Substitutions in a nanobody against a high-potential iron-sulfur protein

The target is a high-potential iron-sulfur protein from Gammaproteobacteria.

Target sequence: MPKIKESDPIAQSLKYVHDASSVDPAQRANPAADQTCANCALVQGPDGDEWRPCQIFPGKLVNAAGWCSVWAPQA

Starting nanobody, numbered sequentially along the chain: EVQLVESGGGLVRAGGSLRLSCAASLRDFSGDLILMGWFRQDPGKEREFVAAILWDDGITSYPDSVKGRFTISKDNARNAVYLQMNNLKPEDTAVYYCAVDIFDYRYGTFYDYWGQGTQVTVSS

Structure prediction before any mutation:
């Protein structure tokens, strides 16, 4: 399964980045300040893997340290 | 809450074409993120991603296995997506499922709905 590119149109549409620290903290502060794909409800695959599947980016691996604008808190 | 109705499956010879349709009973779209798409599955295997389209901007995504042969499109008036499948191969034989993912920005919640599936069989 290929890794998502930040240049992919779907990644740009949802503001995906490989490194969450590159995003203005104000955009990632609500409801939690430490938002990444690793703690997102939409991420799939084993915890601890650097590259993981994501439900909103089907067929692509996202970086566990990444972020996108549809980040959702885990239950 | 969202109902998906697939149609268009059937039997076709290799090299042939089929067009799948999926109509969605979307109630309220205002402000929601909607991703619609197609997956396929053989019995006993995991579902395989086939095609997706972002509802608002029409951006599409495909895996390499179908890129250039399959095209997803939408009809806003009918709340429908279509999958045009050209140059079909026996390995495209599967049950094809329509799916919709909805992110509700009002509540920060995510919903995931699936259709019942339609059989596509490609004979050699």
């Amino acid at each position: 399964m290929p890794k998502i590119k930040e240049s992919d149109p779907i990644a740009q549409s949802l503001k995906y980045v490989h490194d969450a620290s590159s995003v203005d903290p104000a955009q990632r502060a609500n409801p939690a300040a430490d938002q990444t794909c690793a703690n997102c409800a939409l991420v799939q695959g084993p915890d601890g893997d650097e590259w993981r599947p994501c439900q909103i980016f089907p067929g692509k691996l996202v970086n566990a340290a990444g972020w996108c604008s549809v980040w959702a808190p885990q239950a | 809450e969202v109902q998906l109705v697939e149609s268009g499956g059937g039997l076709v010879r290799a090299g042939g074409s089929l067009r799948l349709s999926c109509a969605a009973s979307l109630r309220d779209f205002s402000g929601d993120l909607i991703l619609m798409g197609w997956f396929r599955q053989d019995p006993g295997k995991e579902r395989e991603f086939v095609a997706a389209i972002l509802w608002d901007d029409g951006i599409t995504s495909y895996p390499d296995s179908v890129k250039g042969r399959f095209t997803i499109s939408k009809d806003n008036a009918r709340n429908a997506v279509y999958l045009q499948m050209n140059n079909l191969k026996p390995e495209d034989t599967a049950v094809y499922y329509c799916a919709v993912d909805i992110f509700d920005y009002r509540y920060g919640t995510f919903y995931d709905y699936w259709g019942q599936g339609t059989q596509v069989t490609v004979s050699s």

None of these binders was made or tested, so all structures and effects on binding are computed predictions.

The first trial made F103I and F110N in CDR3 of the template (the best design so far, initially the starting nanobody). F103 lay against the target's V70 and A72, and F110 against its L42 and Q55. Computed binding went down sharply, and the variant could not be placed reliably on the target. Shrinking one hydrophobic side chain and making another polar probably left too much greasy surface uncovered.

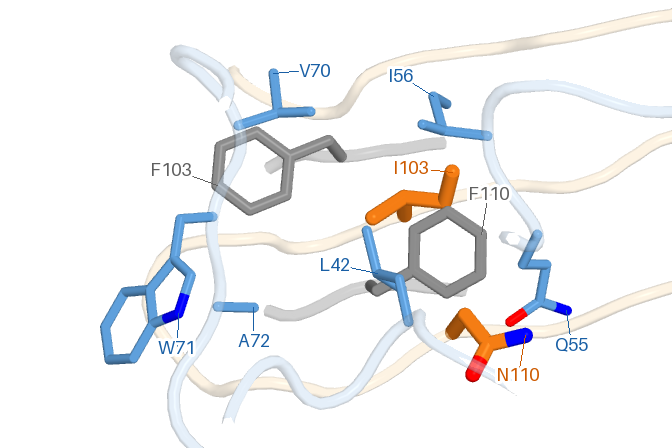
F103I and F110N near target L42, Q55, V70 and A72, with old side chains gray, new ones orange and target residues blue. Each close-up shows one of several predicted models, with close polar atoms joined by dashes; a bond that most other predictions lack is treated as absent in the text.

Trial 2 combined Y105N, at a CDR3 tyrosine touching target V70, with F110Y at the contact with L42 and Q55. Predicted affinity fell steeply, and the binding mode became uncertain. Asparagine would cover a valine poorly, though the added hydroxyl at 110 could also have contributed.

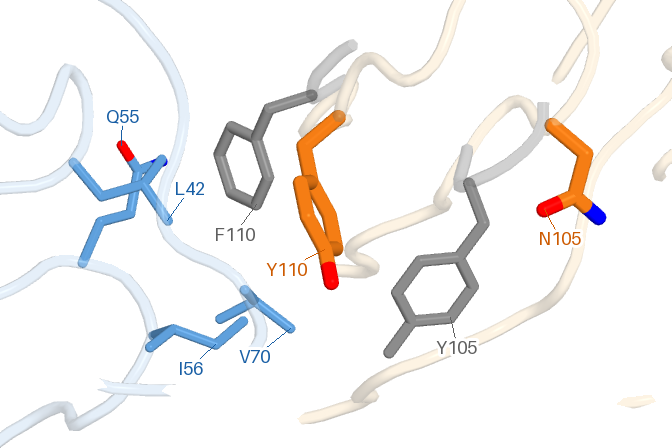
Y105N and F110Y, overlaid on the template's pose, with target L42, Q55, I56 and V70.

Trial 3 paired L35I with D112N. L35 in CDR1 rested on target I56 and P58, while D112 in CDR3 hydrogen-bonded to target Q55. The pair was predicted to impair binding. With no trustworthy model of the complex, the altered branching at 35 and the lost charge at 112 were both possible causes.

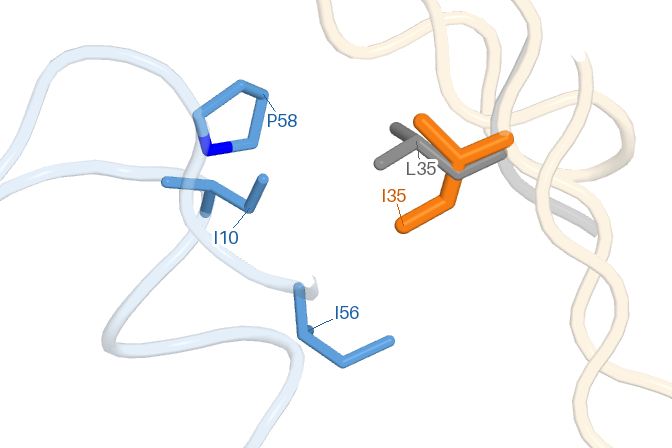
L35I with target I10, I56 and P58.

In trial 4, I59T changed a CDR2 residue touching P9 and I10 in a target helix, and F103Y changed the ring on V70 and A72. Computed binding dropped a long way, and no dependable pose emerged. Each substitution brought a hydroxyl to a nonpolar contact, where shedding its water may have been costly.

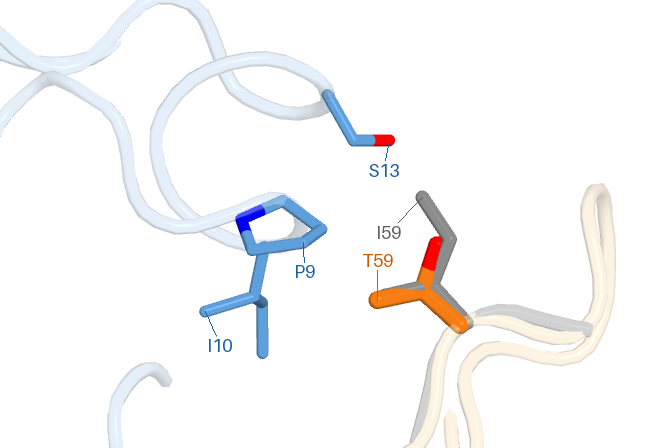
I59T, overlaid on the template's pose, with target P9, I10 and S13.

Trial 5 used F103Y again, now with F110L at the L42 and Q55 contact. Predicted affinity fell, and the pose was again unresolved. The tyrosine shared with the previous trial was a natural suspect, but it was never tried alone.

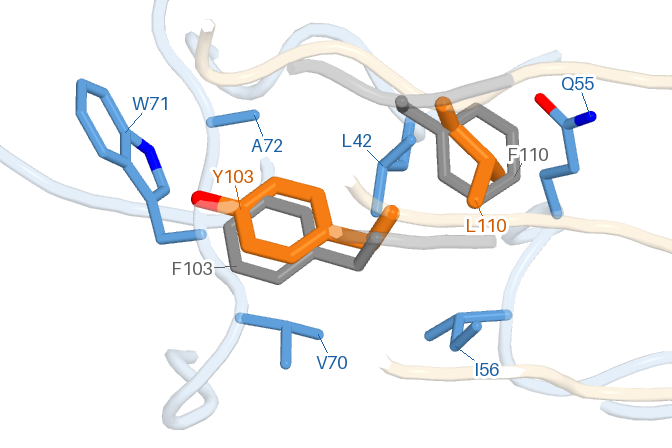
F103Y and F110L with target L42, Q55, I56, V70, W71 and A72.

Trial 6 put F110L together with D101K, at a CDR3 aspartate that only grazed target Q55 and I56. Computed binding went up, and this variant became the template. K101 settled against Q55, plausibly thanks to its longer reach, and L110 kept the phenylalanine's contacts with L42 and Q55. The credit could not be divided, but leucine was evidently acceptable here, which added to the suspicion of F103Y.

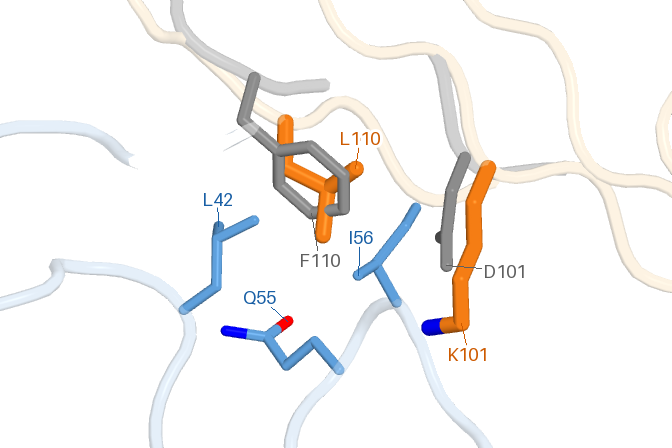
D101K and F110L with target L42, Q55 and I56.

Trial 7 tested L35I alone, at the leucine touching target I56 and P58. It was predicted to impair binding. I35 still met I56 but lost P58. Isoleucine branches closer to the backbone than leucine, so it probably could not extend its bulk toward the proline.

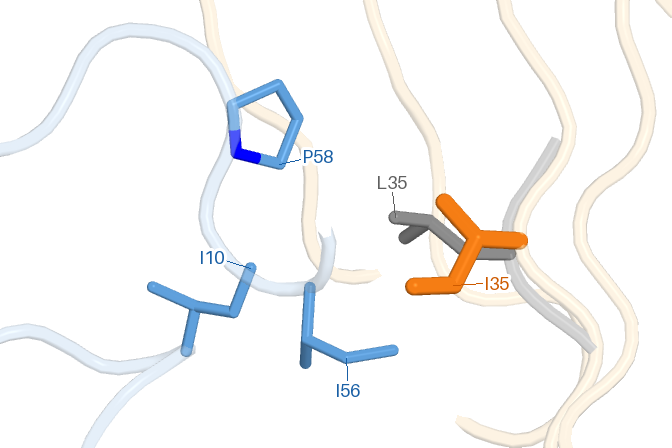
L35I with target I10, I56 and P58.

Trial 8 was K101Y, replacing the lysine that lay along target Q55. Predicted affinity fell heavily. The tyrosine hardly reached Q55, suggesting that a stiff, broad ring could not follow the path of a flexible chain. Losing the positive charge may also have mattered.

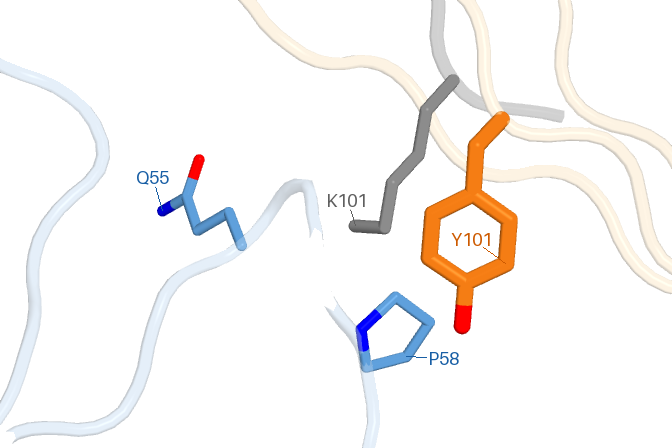
K101Y with target Q55 and P58.

Trial 9 introduced F103M and L110H. In the template, F103 touched target L42, V70 and A72, and L110 touched L42 and Q55. The result was a large drop in computed binding, without a credible pose. Trading a flat ring for a flexible chain while putting a polar imidazole nearby probably disrupted the hydrophobic cluster around L42.

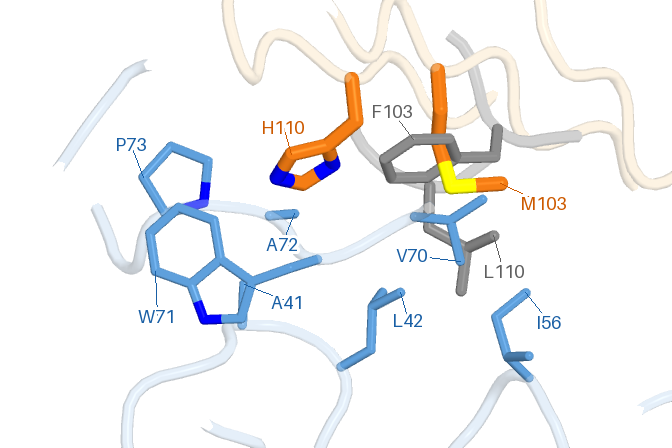
F103M and L110H with target residues including L42, V70 and A72.

Trial 10 made L33F, at a CDR1 leucine nestled among target L14, I56 and V70, along with K101T at the Q55 contact. Together they were predicted to impair binding severely. Both new residues kept the same partners, so the contacts did not explain the loss. Crowding by phenylalanine and removal of the lysine's charge were both possibilities.

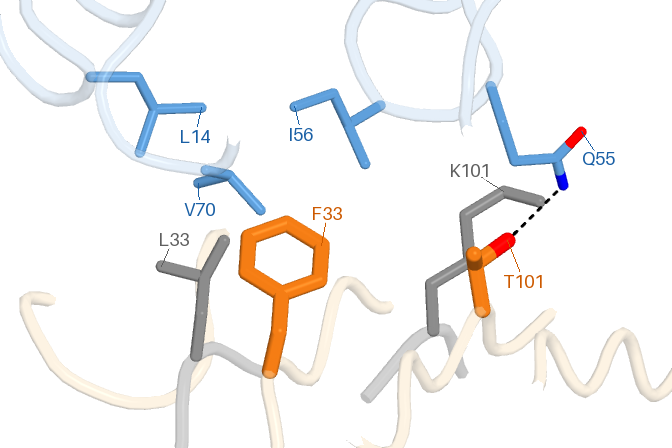
L33F and K101T with target L14, Q55, I56 and V70.

Trial 11 was I59V alone, trimming one carbon from the side chain on target P9 and I10. Predicted affinity rose, and the valine was carried into the template. It touched the same residues, so the contacts gave no clear reason, but a smaller nonpolar group may have sat more comfortably against the helix.

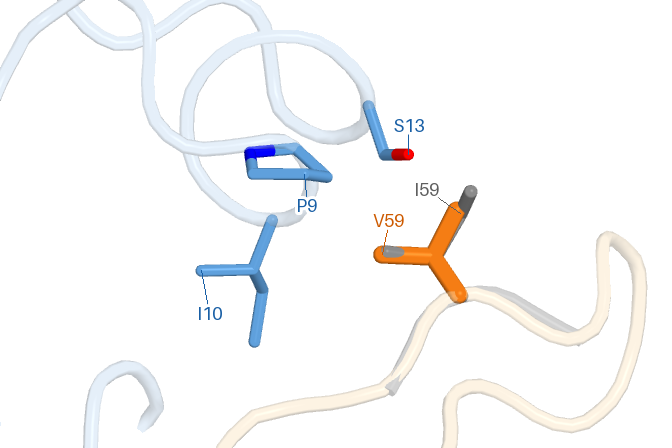
I59V with target P9, I10 and S13.

Trial 12 combined L110Y, at the L42 and Q55 contact, with D112A, at an aspartate that by then had no consistent partner on the target. Computed binding went down. Y110 kept the leucine's contacts and added a hydrogen bond to Q55, while A112 stayed out of contact. Elsewhere, binder S61 gained target I10, F103 exchanged A72 for I56, and K101 lost Q55. That rearrangement may have cost more than the hydrogen bond returned.

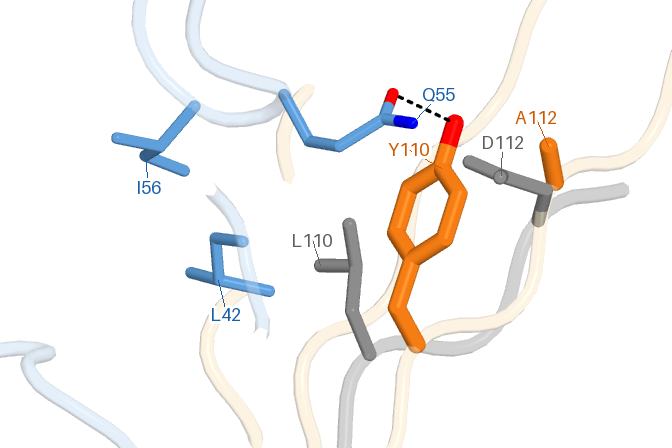
L110Y and D112A with target L42, Q55 and I56.

Trial 13 made V59A at the P9 and I10 contact, and G108R at a CDR3 glycine that merely brushed target A72. The pair was predicted to improve binding, and both substitutions entered the template. A59 still touched P9 and I10. R108 lay across A72 and P73 and hydrogen-bonded to the backbone of S69 and W71. Arginine suits such a loop, with a stalk for nonpolar contact and a tip that donates to carbonyls, so it was the likelier source of the gain, although it was not isolated.

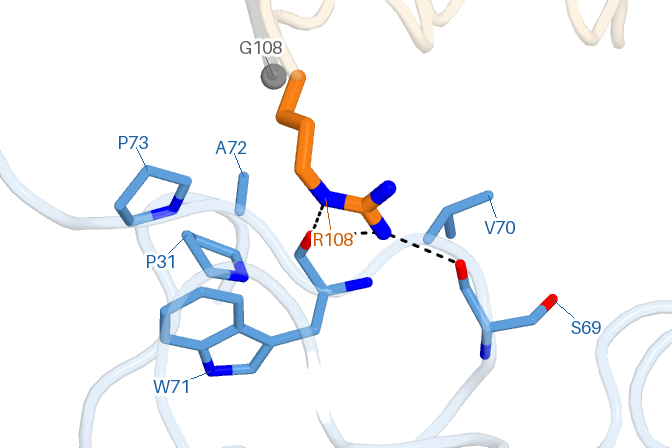
G108R with target P31, S69, V70, W71, A72 and P73.

Trial 14 paired D57N, at a CDR2 aspartate hydrogen-bonded to target S13, with Y105F at the V70 contact. Predicted affinity was essentially unchanged, and the template stayed as it was. N57 kept the hydrogen bond and F105 remained on V70. Unless the effects canceled, neither the charge at 57 nor the hydroxyl at 105 mattered much.

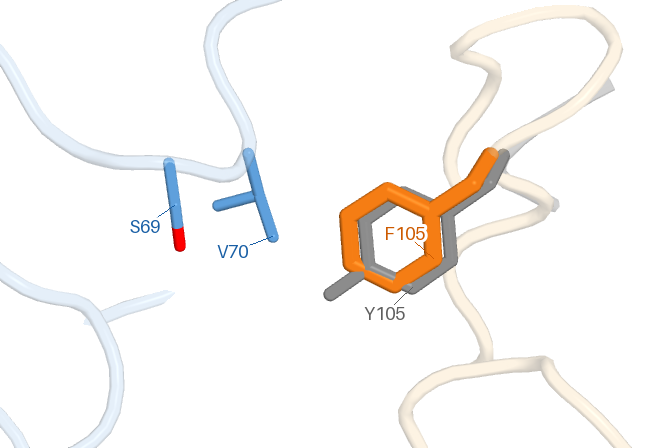
Y105F with target S69 and V70.

Trial 15 repeated Y105F at the V70 contact and added I34L, at a CDR1 residue with no lasting target contact. Computed binding went down. F105 stayed on V70 and L34 now reached it too, but framework residue F49 lost target G59. Since Y105F had seemed tolerated, I34L was the more likely cause, perhaps by shifting CDR1 and the nanobody's angle of approach.

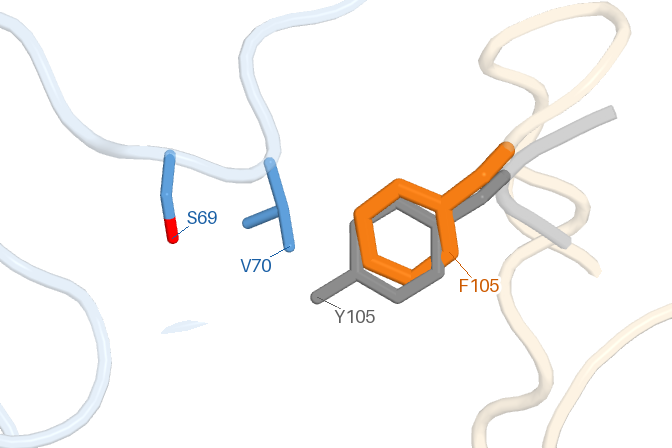
Y105F with target S69 and V70.

Trial 16 made A52Q and L54E in CDR2, where A52 skimmed target I10 and L54 covered I10 and L14. Predicted affinity fell drastically, and the model found no convincing placement. A larger polar residue and a negative charge were probably poor partners for this hydrophobic helix face.

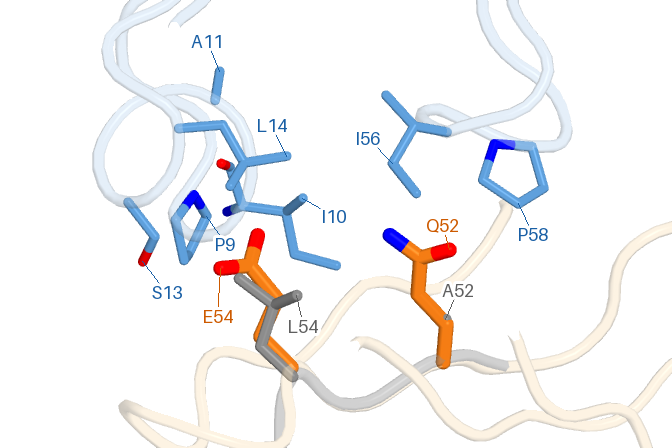
A52Q and L54E, overlaid on the template's pose, with target residues including I10, S13 and L14.

The best design was the one from trial 13, which differed from the start by I59A, D101K, G108R and F110L. Its computed binding was far above the starting nanobody's, and its interface was modelled with confidence.

Final sequence: EVQLVESGGGLVRAGGSLRLSCAASLRDFSGDLILMGWFRQDPGKEREFVAAILWDDGATSYPDSVKGRFTISKDNARNAVYLQMNNLKPEDTAVYYCAVKIFDYRYRTLYDYWGQGTQVTVSS

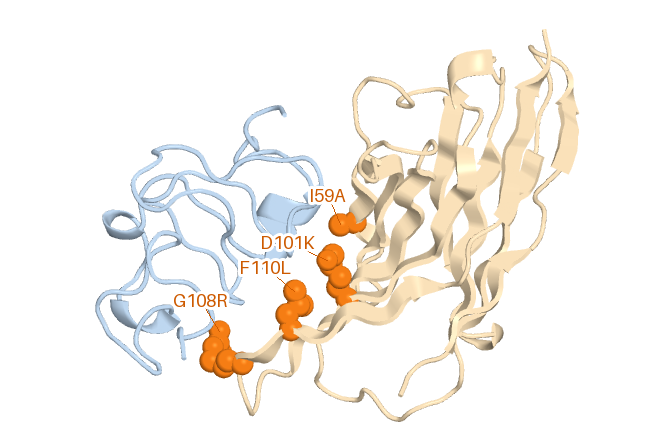
The whole final complex, with the target pale blue, the binder pale orange and the side chains that differ from the start as orange spheres.

Against this target, the predictions favored closely fitted nonpolar side chains with a few well-placed polar groups. On the helix, they favored binder L54 over target I10 and L14, a small nonpolar residue at 59 against P9 and I10, and aspartate or asparagine at 57 to hydrogen-bond with S13. Binder L33 bridged target L14 and I56, L35 covered I56 and P58, and framework residues F39 and F49 also met P58.

In CDR3, the predictions favored phenylalanine at 103 against target L42, V70 and A72, an aromatic ring at 105 on V70, and leucine at 110 against L42 and Q55. Long, basic side chains suited 101 and 108, where the final design's lysine hydrogen-bonded to the backbone of Q55 and its arginine to that of S69 and W71.

The clearest things to avoid were isoleucine at 35 and tyrosine at 101, each tested alone. Evidence from paired substitutions also argued against replacing F103, enlarging L33, changing I34, or adding polar groups at 52, 54, 59 and 110. An extra contact was not enough to raise predicted affinity in variants that lost existing ones.